Scientist: A leucine on one of the target's helices sits between the two chains of our starting antibody Fv. The target is the FAD assembly factor SdhE from Coxiella burnetii.

Its sequence is: MNEPLASKKIRWKCRRGMLELDILLERFYEEKFRSLTKNEKEIFNQLLDQPDPLLYDWLLGHVTPESSEFKKIIRKIQQLSS

The starting binder is: VH: QVQLQESGPGLVKPSETLSLTCTVSGFISKDDLGHWVRQAPGKGLEWLGVIQIGRPPRYNTPFTSRLTISVDTSKNQFSLKLSSVTAADTAVYYCARLSIMGHAHWGQGTLVTVSS VL: EIVLTQSPDFQSVTPKEKVTITCRASQSVSHFLHWYQQKPDQSPKLLIKHASQSVSGIPSRFSGSGSGTDFTLTINSLEAEDAATYYCQQGMQTPYTFGQGTKLEIK

Modelled complex:
């Protein structure tokens, strides 16, 4: 089964080399990405452009981002791992 | 408390395969990372690789051609195989379980000697 | 691959003294630098996570500082039981790496 090229690019961006991020982001992509709205998919794509230390701090509960759109998508990612 | 125990033969002949098992006293979850680390006598710690459920293992560069790490959740075990061993592979081998939540548990280690 | 270089390799210290051990990374690891203690014939034990965060069950005399490439482990008022080898380890990216170790002995 082939994914669209744009989705394969997003899937590739989930792999960071930092193991905690790989677990959270790849699991979220596999389990929830398809069900996201078009806007939510674009926000997730933008989130994946952020540096690994910042993503770690946001996803593991240490820091809250200022962007309300990032807050929403981060909460969705966190809910999947709980 | 969670406990990890390495097991396997303590003596392996050169050119053969070193095979170790790490048994976890609890369950292995999708949030767990199974690491293998070794320490040659009198030397420092060397990270070998890691496995997580449902993902390919990742290996330290020198070991990519000889190392296989796997997980069996039905047995609560992580496993390591290192092929084509030499005396340079003599070391204490540790398994460690790290969770996303930052908890770290190490086994007590097992010495493997490579000798004819 | 990120190389971690510790200093010193070895230090002989008197009880109750302050000890500092440094770790320098070949590229930034942000705050993802951890410190381990290893006593003879024992497995490594986590002392400090994420550069400066305390770990439950570890005496408060152990502290860590730094970010990026330069990190320090400090032992305030060394005790005899602190004789061990200390390692830094980066958790920023695979392959994970350890420093070469710093051995502390008691005079």
């Amino acid at each position: 089964m082939n994914e669209p090229l744009a989705s394969k690019k997003i899937r590739w961006k989930c792999r960071r080399g930092m193991l905690e991020l790989d677990i959270l982001l790849e699991r979220f992509y596999e389990e929830k990405f398809r069900s996201l709205t078009k806007n939510e998919k674009e926000i997730f794509n933008q989130l994946l452009d952020q540096p690994d230390p910042l993503l770690y701090d946001w996803l593991l509960g240490h820091v809250t981002p200022e962007s309300s759109e990032f807050k929403k998508i981060i909460r969705k990612i966190q809910q999947l791992s709980s | 408390q969670v406990q990890l125990q390495e097991s396997g033969p303590g003596l392996v002949k050169p050119s053969e395969t070193l095979s170790l098992t790490c048994t976890v006293s609890g369950f292995i979850s999708k949030d767990d990372l199974g690491h293998w680390v070794r320490q040659a006598p009198g030397k420092g710690l060397e990270w070998l690789g890691v496995i997580q459920i449902g993902r390919p293992p990742r290996y330290n560069t020198p070991f990519t051609s000889r190392l296989t790490i796997s997980v069996d959740t039905s047995k609560n075990q992580f496993s390591l195989k290192l092929s084509s061993v030499t005396a340079a592979d003599t070391a204490v081998y540790y398994c460690a379980r790290l969770s996303i939540m930052g908890h770290a548990h190490w086994g007590q280690g097992t010495l493997v000697t490579v000798s004819s | 691959e990120i190389v971690l270089t510790q200093s010193p390799d070895f230090q002989s210290v008197t009880p109750k003294e302050k000890v500092t051990i440094t770790c320098r990374a070949s590229q930034s690891v942000s705050h993802f630098l951890h410190w381990y203690q290893q006593k003879p014939d024992q497995s490594p034990k986590l002392l400090i996570k994420h550069a400066s965060q305390s770990v439950s069950g570890i005496p408060s005399r152990f502290s860590g500082s730094g970010s990026g490439t330069d990190f320090t482990l400090t032992i305030n008022s060394l005790e005899a039981e602190d004789a061990a080898t200390y390692y830094c380890q980066q958790g920023m990216q695979t392959p994970y790496t350890f420093g070469q170790g710093t051995k502390l002995e008691i005079k």

Colleague: That is Leu19. Everything we say about structure and binding comes from computed predictions, not measurements. Numbering runs sequentially along each chain, without an antibody scheme. Binder residues carry VH or VL, and all others are the target's. Each variant builds on the best design so far, the template.

Scientist: VH Arg55, in CDR-H2, forms salt bridges with Glu26 and Glu30. What's the verdict on VH R55E?

Colleague: Probably unfavourable, with weaker predicted binding. No reliable pose emerges, perhaps because those glutamates repel the new one.

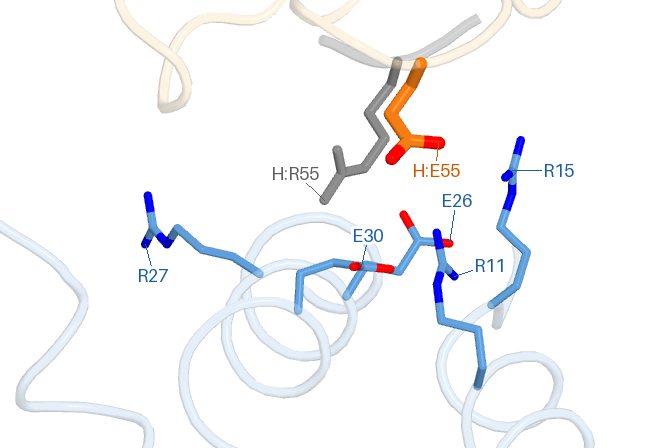
VH R55E near Glu26, Arg27 and Glu30, with the old side chain gray, the new one orange and target residues blue. Throughout, dashed lines are the polar contacts of just the one model drawn; the text follows the consensus of the predictions, so the two can differ.

Scientist: VH Lys30, in CDR-H1, hydrogen-bonds through its backbone to Arg27. Is the binder worse after VH K30R?

Colleague: No, it is predicted to bind better and becomes the template. Arginine keeps that bond, rests against Arg27 despite their like charges, bridges to Glu31 and hydrogen-bonds to the Leu80 backbone. Its longer reach likely helps.

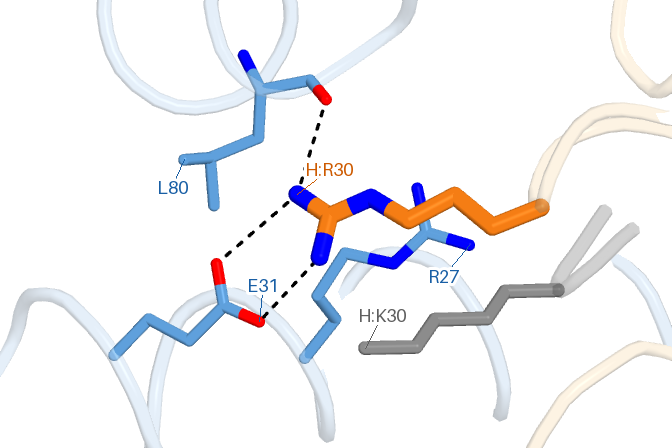
VH K30R with Arg27, Glu31 and Leu80.

Scientist: VH Met101, in CDR-H3, has no lasting target contact. Could VH M101G tighten the hold?

Colleague: No, the modelled hold is looser. Glycine only grazes Tyr56 and Leu60. VH Arg55 approaches the like-charged Arg11, but CDR-H2 also gains packing, so the cause is unclear.

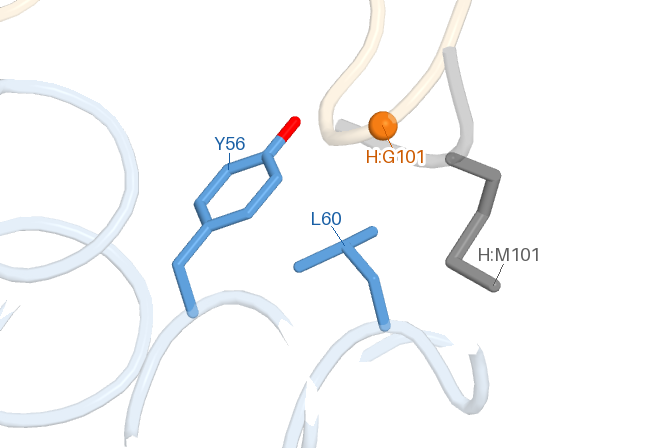
VH M101G with Tyr56 and Leu60.

Scientist: VH Leu33 in CDR-H1 lies against Leu19 and Ile23. VH Arg58 in CDR-H2 touches Leu19 and bridges to Asp22, and VL Gln93 in CDR-L3 brushes Gly17. How does VH L33N + VH R58L + VL Q93Y fare?

Colleague: Predicted binding is far weaker, with no dependable pose. Losing both hydrophobic cover and a salt bridge could explain it, though no single change can be blamed.

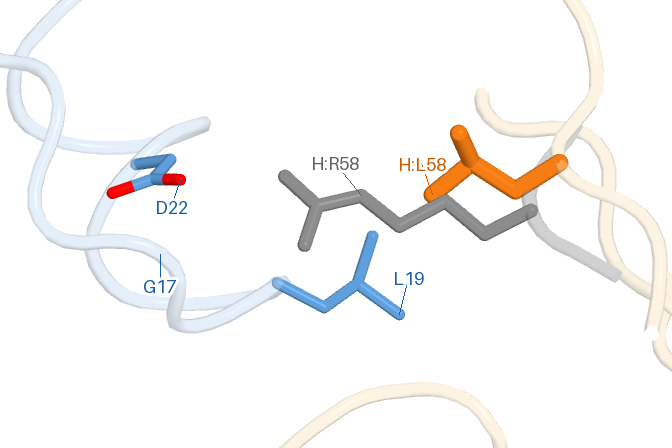
VH R58L with Gly17, Leu19 and Asp22.

Scientist: VH Asp31 in CDR-H1 bridges to Arg27, touches Ser81 and hydrogen-bonds to Ser82. In CDR-L3, VL Thr94 skims Gly17, and VL Tyr96 skims Leu19 and Glu20. Is VH D31N + VL T94V + VL Y96W worse than the template?

Colleague: No, it is expected to bind about the same, and isn't kept. VH Asn31 hydrogen-bonds to Arg27 and the Ser81 backbone. VL Val94 meets Leu19 and bonds backbone to backbone with Gly17, while VL Trp96 finds no steady partner. Gains may offset lost salt bridges, including that of VH Arg55 with Glu30.

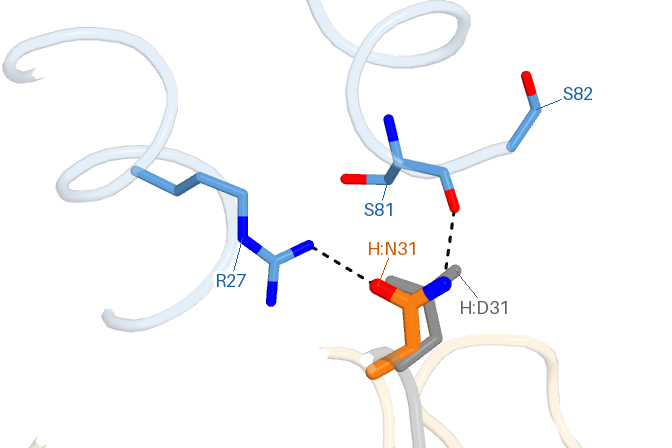
VH D31N with Arg27, Ser81 and Ser82.

Scientist: So VH Asp31 still pairs with Arg27, VH Met101 lacks a partner and VL Thr94 skims Gly17. Could VH D31N + VH M101G + VL T94L give a tighter hold?

Colleague: Yes, slightly tighter in the prediction, and all three carry forward. VH Asn31 again bonds to Arg27 and Ser81, VH Gly101 grazes Leu60, and VL Leu94 brushes Gly17 and Leu19. These contacts hardly explain the gain. The glycine hurts alone, so context seems to matter.

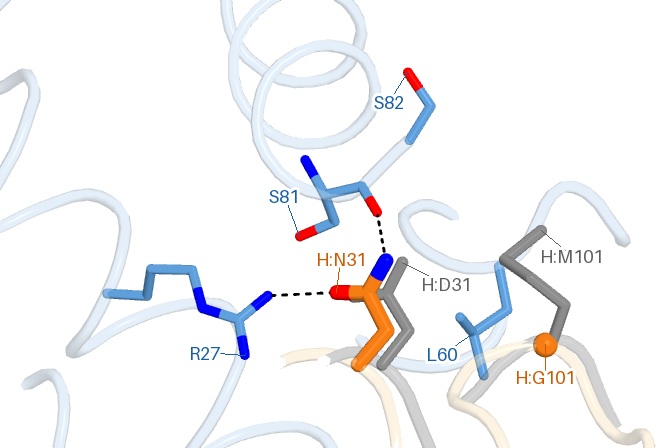
VH D31N + VH M101G with Arg27, Leu60, Ser81 and Ser82.

Scientist: VL Gln53, in CDR-L2, just reaches His62. What's the verdict on VL Q53N?

Colleague: Neutral. Predicted binding is unchanged, so the template stays. The shorter amide loses that contact, which probably contributes little.

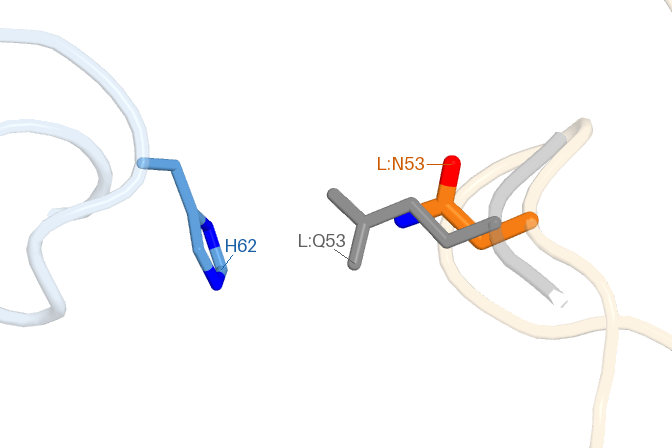
VL Q53N with His62.

Scientist: VH Pro56 in CDR-H2 has no steady contact, VL His31 in CDR-L1 hydrogen-bonds to Asp57, and VL Tyr96 skims Leu19 and Glu20. Does VH P56T + VL H31Y + VL Y96W bind worse?

Colleague: No, it is computed to bind better and is the new template. VL Tyr31 keeps the bond and also leans on Asp57, VL Trp96 covers Leu19, and VH Thr56 stays unengaged. The larger rings plausibly fill space better, but their effects aren't isolated.

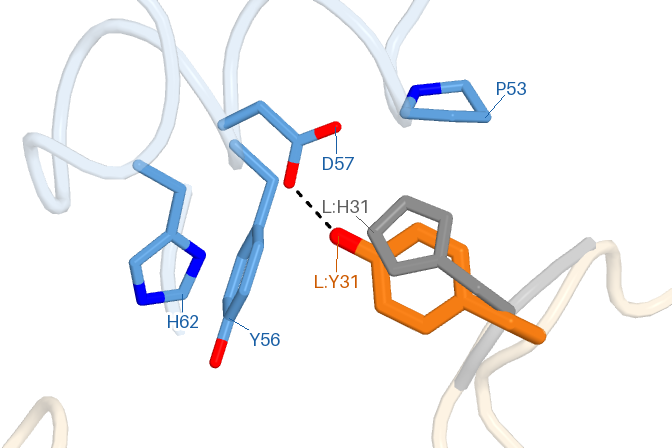
VL H31Y with Pro53, Tyr56, Asp57 and His62.

Scientist: VH Arg30 and VH Arg55 lie against Arg27 and bridge to Glu31 and Glu30 respectively. VH Arg58 lies against Arg15 and bridges to Asp22. Could VH R30Y + VH R55Q + VH R58K strengthen the hold?

Colleague: No, the predicted hold is far looser and the pose uncertain. Removing positive charge opposite this acidic helix is a likely cause, and lysine may not reproduce arginine's geometry.

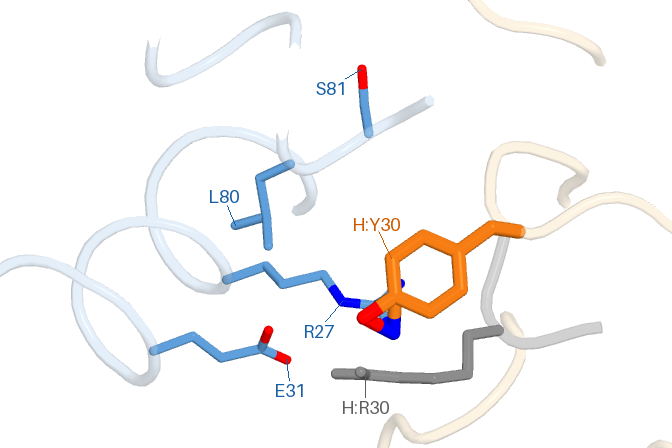
VH R30Y with Arg27, Glu31, Leu80 and Ser81.

Scientist: VH Arg58 pairs with Asp22, and VL Phe32 in CDR-L1 nestles against Met18, Pro53 and Tyr56. VL Leu94 now touches Leu19 and bonds to the Gly17 backbone. What about VH R58Y + VL F32H + VL L94Q?

Colleague: Unfavourable, with far weaker predicted binding and no trustworthy pose. The variant removes a charge and makes hydrophobic contact residues polar, and either might be responsible.

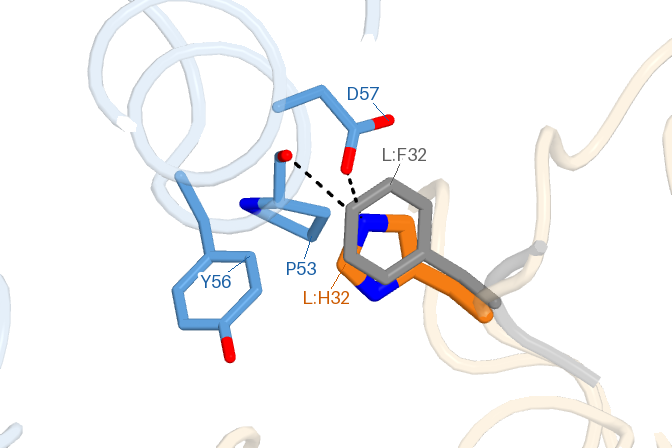
VL F32H with Pro53, Tyr56 and Asp57, the old binder laid onto the new pose.

Scientist: VH Arg55 now rests on Arg27 and bridges to Glu30. Does VH R55E make this template worse?

Colleague: No, modelled binding is about the same, and arginine stays. Glutamate sits near the like-charged Glu26 but bridges to Arg27, which also gains a hydrogen bond from VH Gln52. This mixed patch apparently accepts either charge, depending on the rest of the binder.

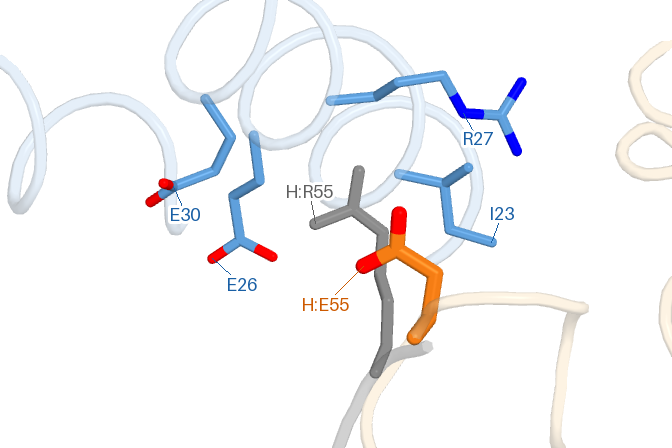
VH R55E with Ile23, Glu26, Arg27 and Glu30.

Scientist: VL Ser30, in CDR-L1, sits against Pro53. Could VL S30L tighten the hold?

Colleague: No, it is predicted to be far looser, without a settled pose. There may be too little room for leucine beside the rigid proline.

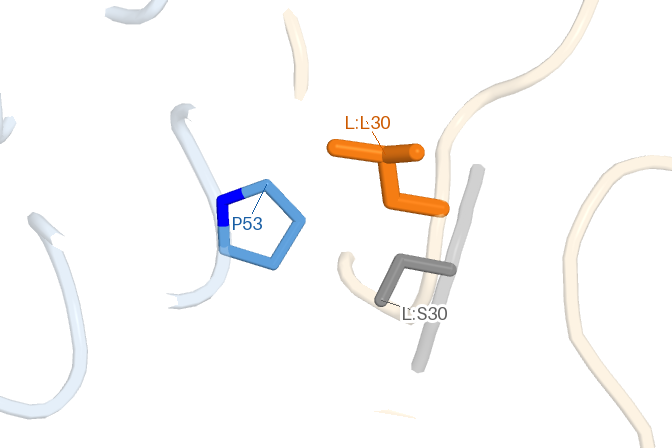
VL S30L with Pro53.

Scientist: VH Val50 in CDR-H2 touches Leu19, VH Gly101 grazes Leu60, and VL His50 in CDR-L2 lies against Tyr56. What's the verdict on VH V50W + VH G101Y + VL H50I?

Colleague: Unfavourable, with far weaker computed binding. No pose is convincing. Crowding by the new aromatic rings is plausible, but the changes can't be separated.

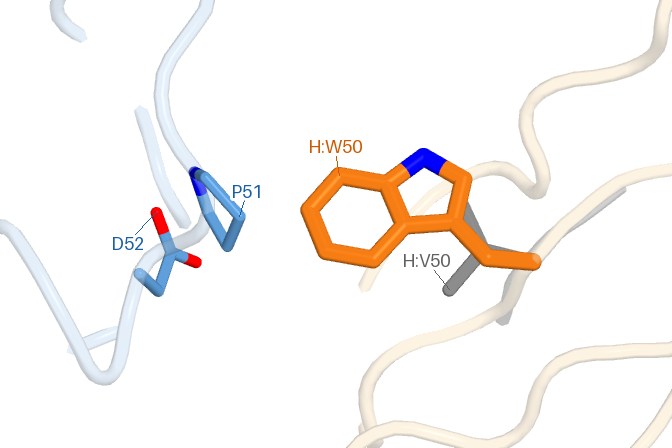
VH V50W with Pro51 and Asp52, the old binder laid onto the new pose.

Scientist: VH Leu33 covers Leu19 and Ile23. Is the binder worse after VH L33Y?

Colleague: Yes, far worse in the prediction, and it can't be placed reliably. Tyrosine is probably too long and rigid for this snug hydrophobic spot.

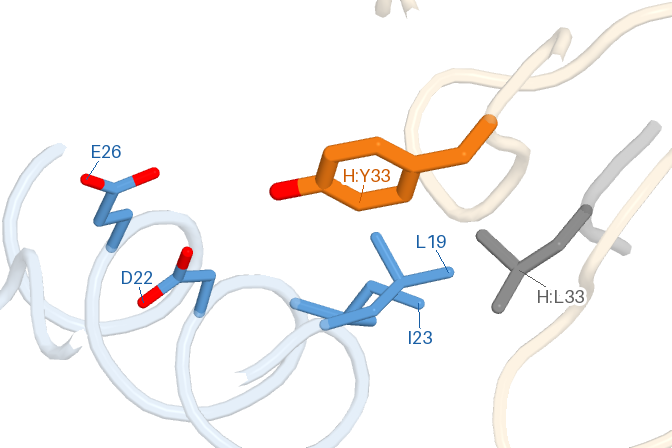
VH L33Y with Leu19, Asp22, Ile23 and Glu26.

Scientist: VL His50 lies against Tyr56. Could VL H50M give a firmer hold?

Colleague: No, the expected hold stays similar, and histidine remains. Methionine also rests on Tyr56, suggesting that this contact doesn't require a ring.

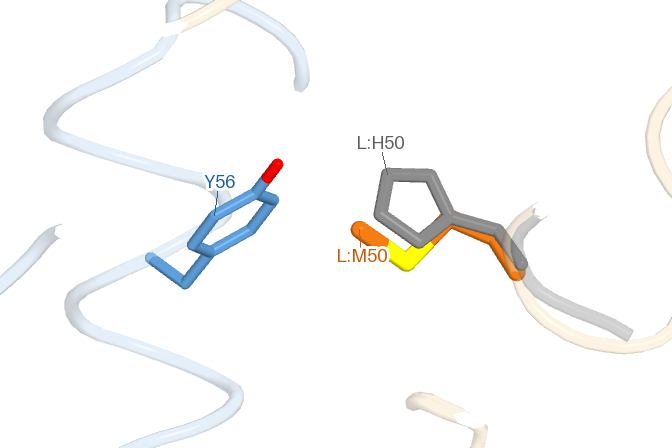
VL H50M with Tyr56.

Scientist: VH Pro57 in CDR-H2 has no lasting contact. In CDR-L3, VL Gly91 brushes Met18 and Glu20, and VL Leu94 engages Gly17 and Leu19. How does VH P57T + VL G91S + VL L94T fare?

Colleague: Neutral for predicted binding, so it isn't kept. VH Thr57 has no partner, VL Ser91 brushes Met18, and VL Thr94 keeps the Gly17 bond but leaves Leu19. VH Arg58 picks up Leu19 and Glu26 while VH Arg55 loses Arg27 and Glu30, perhaps an even trade.

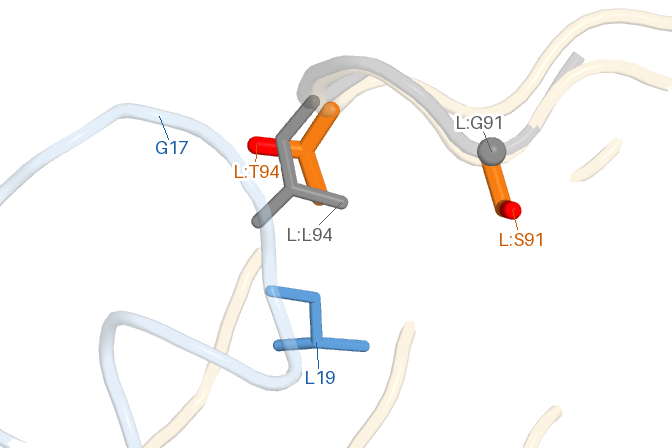
VL G91S + VL L94T with Gly17 and Leu19.

Scientist: VH Gly54, in CDR-H2, makes no steady contact. Does VH G54E bind worse?

Colleague: No, it is predicted to bind slightly better and becomes the template. Glutamate has no steady partner either, so the contacts don't explain it.

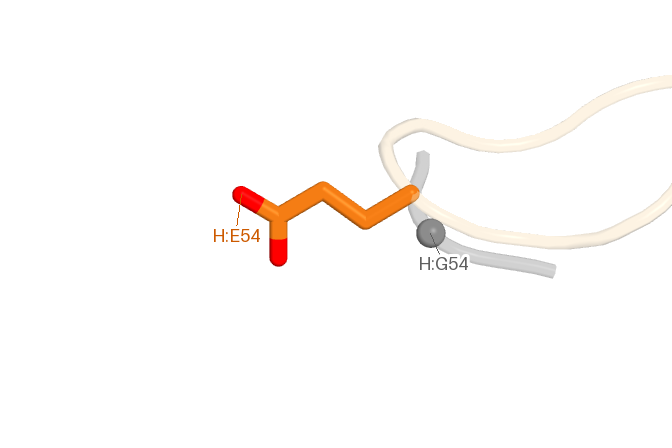
VH G54E, with no target residue near enough to draw.

Scientist: VL Ser30 still sits against Pro53. Could VL S30F tighten the hold?

Colleague: No, the modelled hold is looser. Phenylalanine touches Pro53, but VL Met92 shifts from Pro53 to Asp52, and VL Trp96 loses Leu19. As with leucine, bulk here seems to disturb the fit.

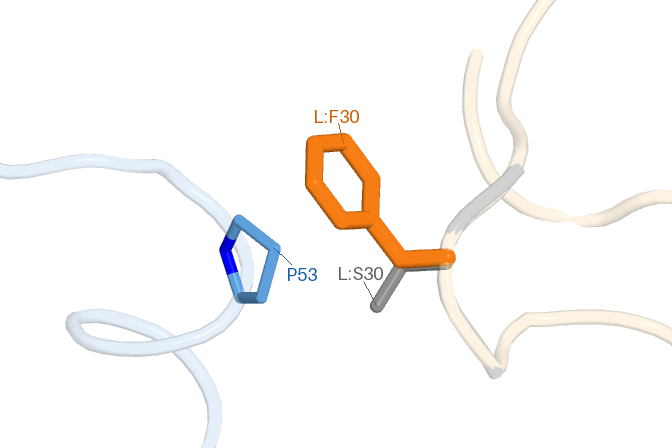
VL S30F with Pro53.

Scientist: VH Gln52 in CDR-H2 rests on Ile23, while VH Leu98 and VH Ala104 in CDR-H3 have no lasting contact. What's the verdict on VH Q52T + VH L98N + VH A104M?

Colleague: Favourable: predicted binding improves greatly, and all three are kept. VH Thr52 still meets Ile23, and the other two remain unengaged. VH Glu54 now bridges to Arg27, although VH Arg55 loses Glu30 and VH Ile100 loses Ile23. The loops may settle differently, but no single change earns the credit.

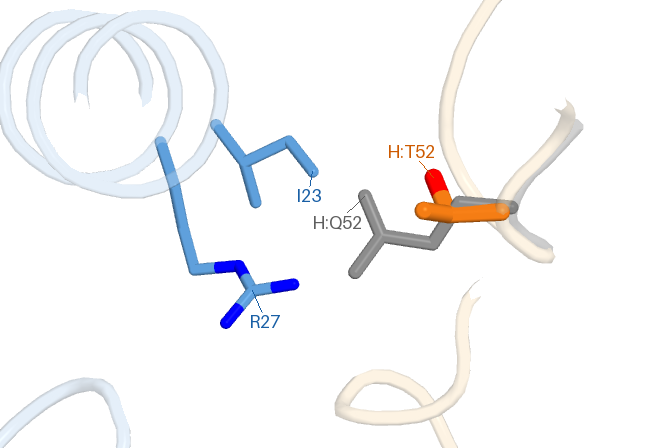
VH Q52T with Ile23 and Arg27.

Scientist: Which design is best overall?

Colleague: That one, with a confidently modelled interface and far better predicted binding than the start. It carries VH K30R + D31N + Q52T + G54E + P56T + L98N + M101G + A104M, and VL H31Y + T94L + Y96W.

Its sequence is: VH: QVQLQESGPGLVKPSETLSLTCTVSGFISRNDLGHWVRQAPGKGLEWLGVITIERTPRYNTPFTSRLTISVDTSKNQFSLKLSSVTAADTAVYYCARNSIGGHMHWGQGTLVTVSS VL: EIVLTQSPDFQSVTPKEKVTITCRASQSVSYFLHWYQQKPDQSPKLLIKHASQSVSGIPSRFSGSGSGTDFTLTINSLEAEDAATYYCQQGMQLPWTFGQGTKLEIK

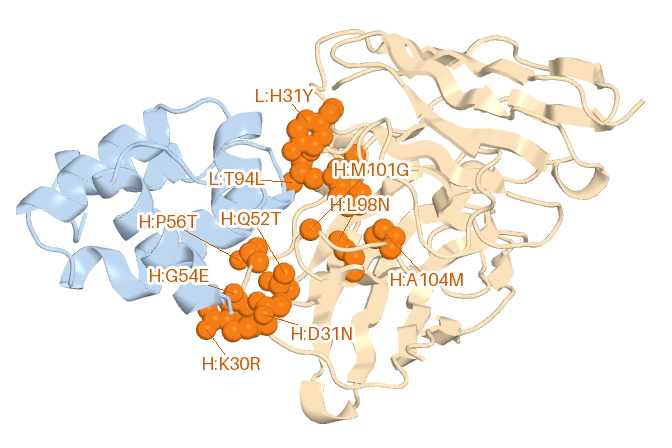
The final complex, with the target pale blue, the binder pale orange and side chains that differ from the start as orange spheres.

Scientist: What does this target want from a binder?

Colleague: The predictions favour a close hydrophobic fit around Leu19, from VH Leu33, VH Val50, VL Leu94 and VL Trp96, with VH Thr52 on Ile23 and VH Ile100 on Glu20 and Leu24. Along that helix they favour matched charges: VH Arg58 for Asp22, VH Arg30 for Glu31 and VH Glu54 for Arg27. Around Pro53, Tyr56 and Asp57, they favour the aromatic VL Tyr31 and VL Phe32 beside a small VL Ser30.

VL position 50 tolerates methionine, and the charge at VH position 55 depends on context. The predictions argue against bulk at VL position 30 and tyrosine at VH position 33. More tentatively, because these changes only come in combinations, they argue against replacing VH Arg58, enlarging VH Val50, or making VH Leu33 or VL Phe32 polar.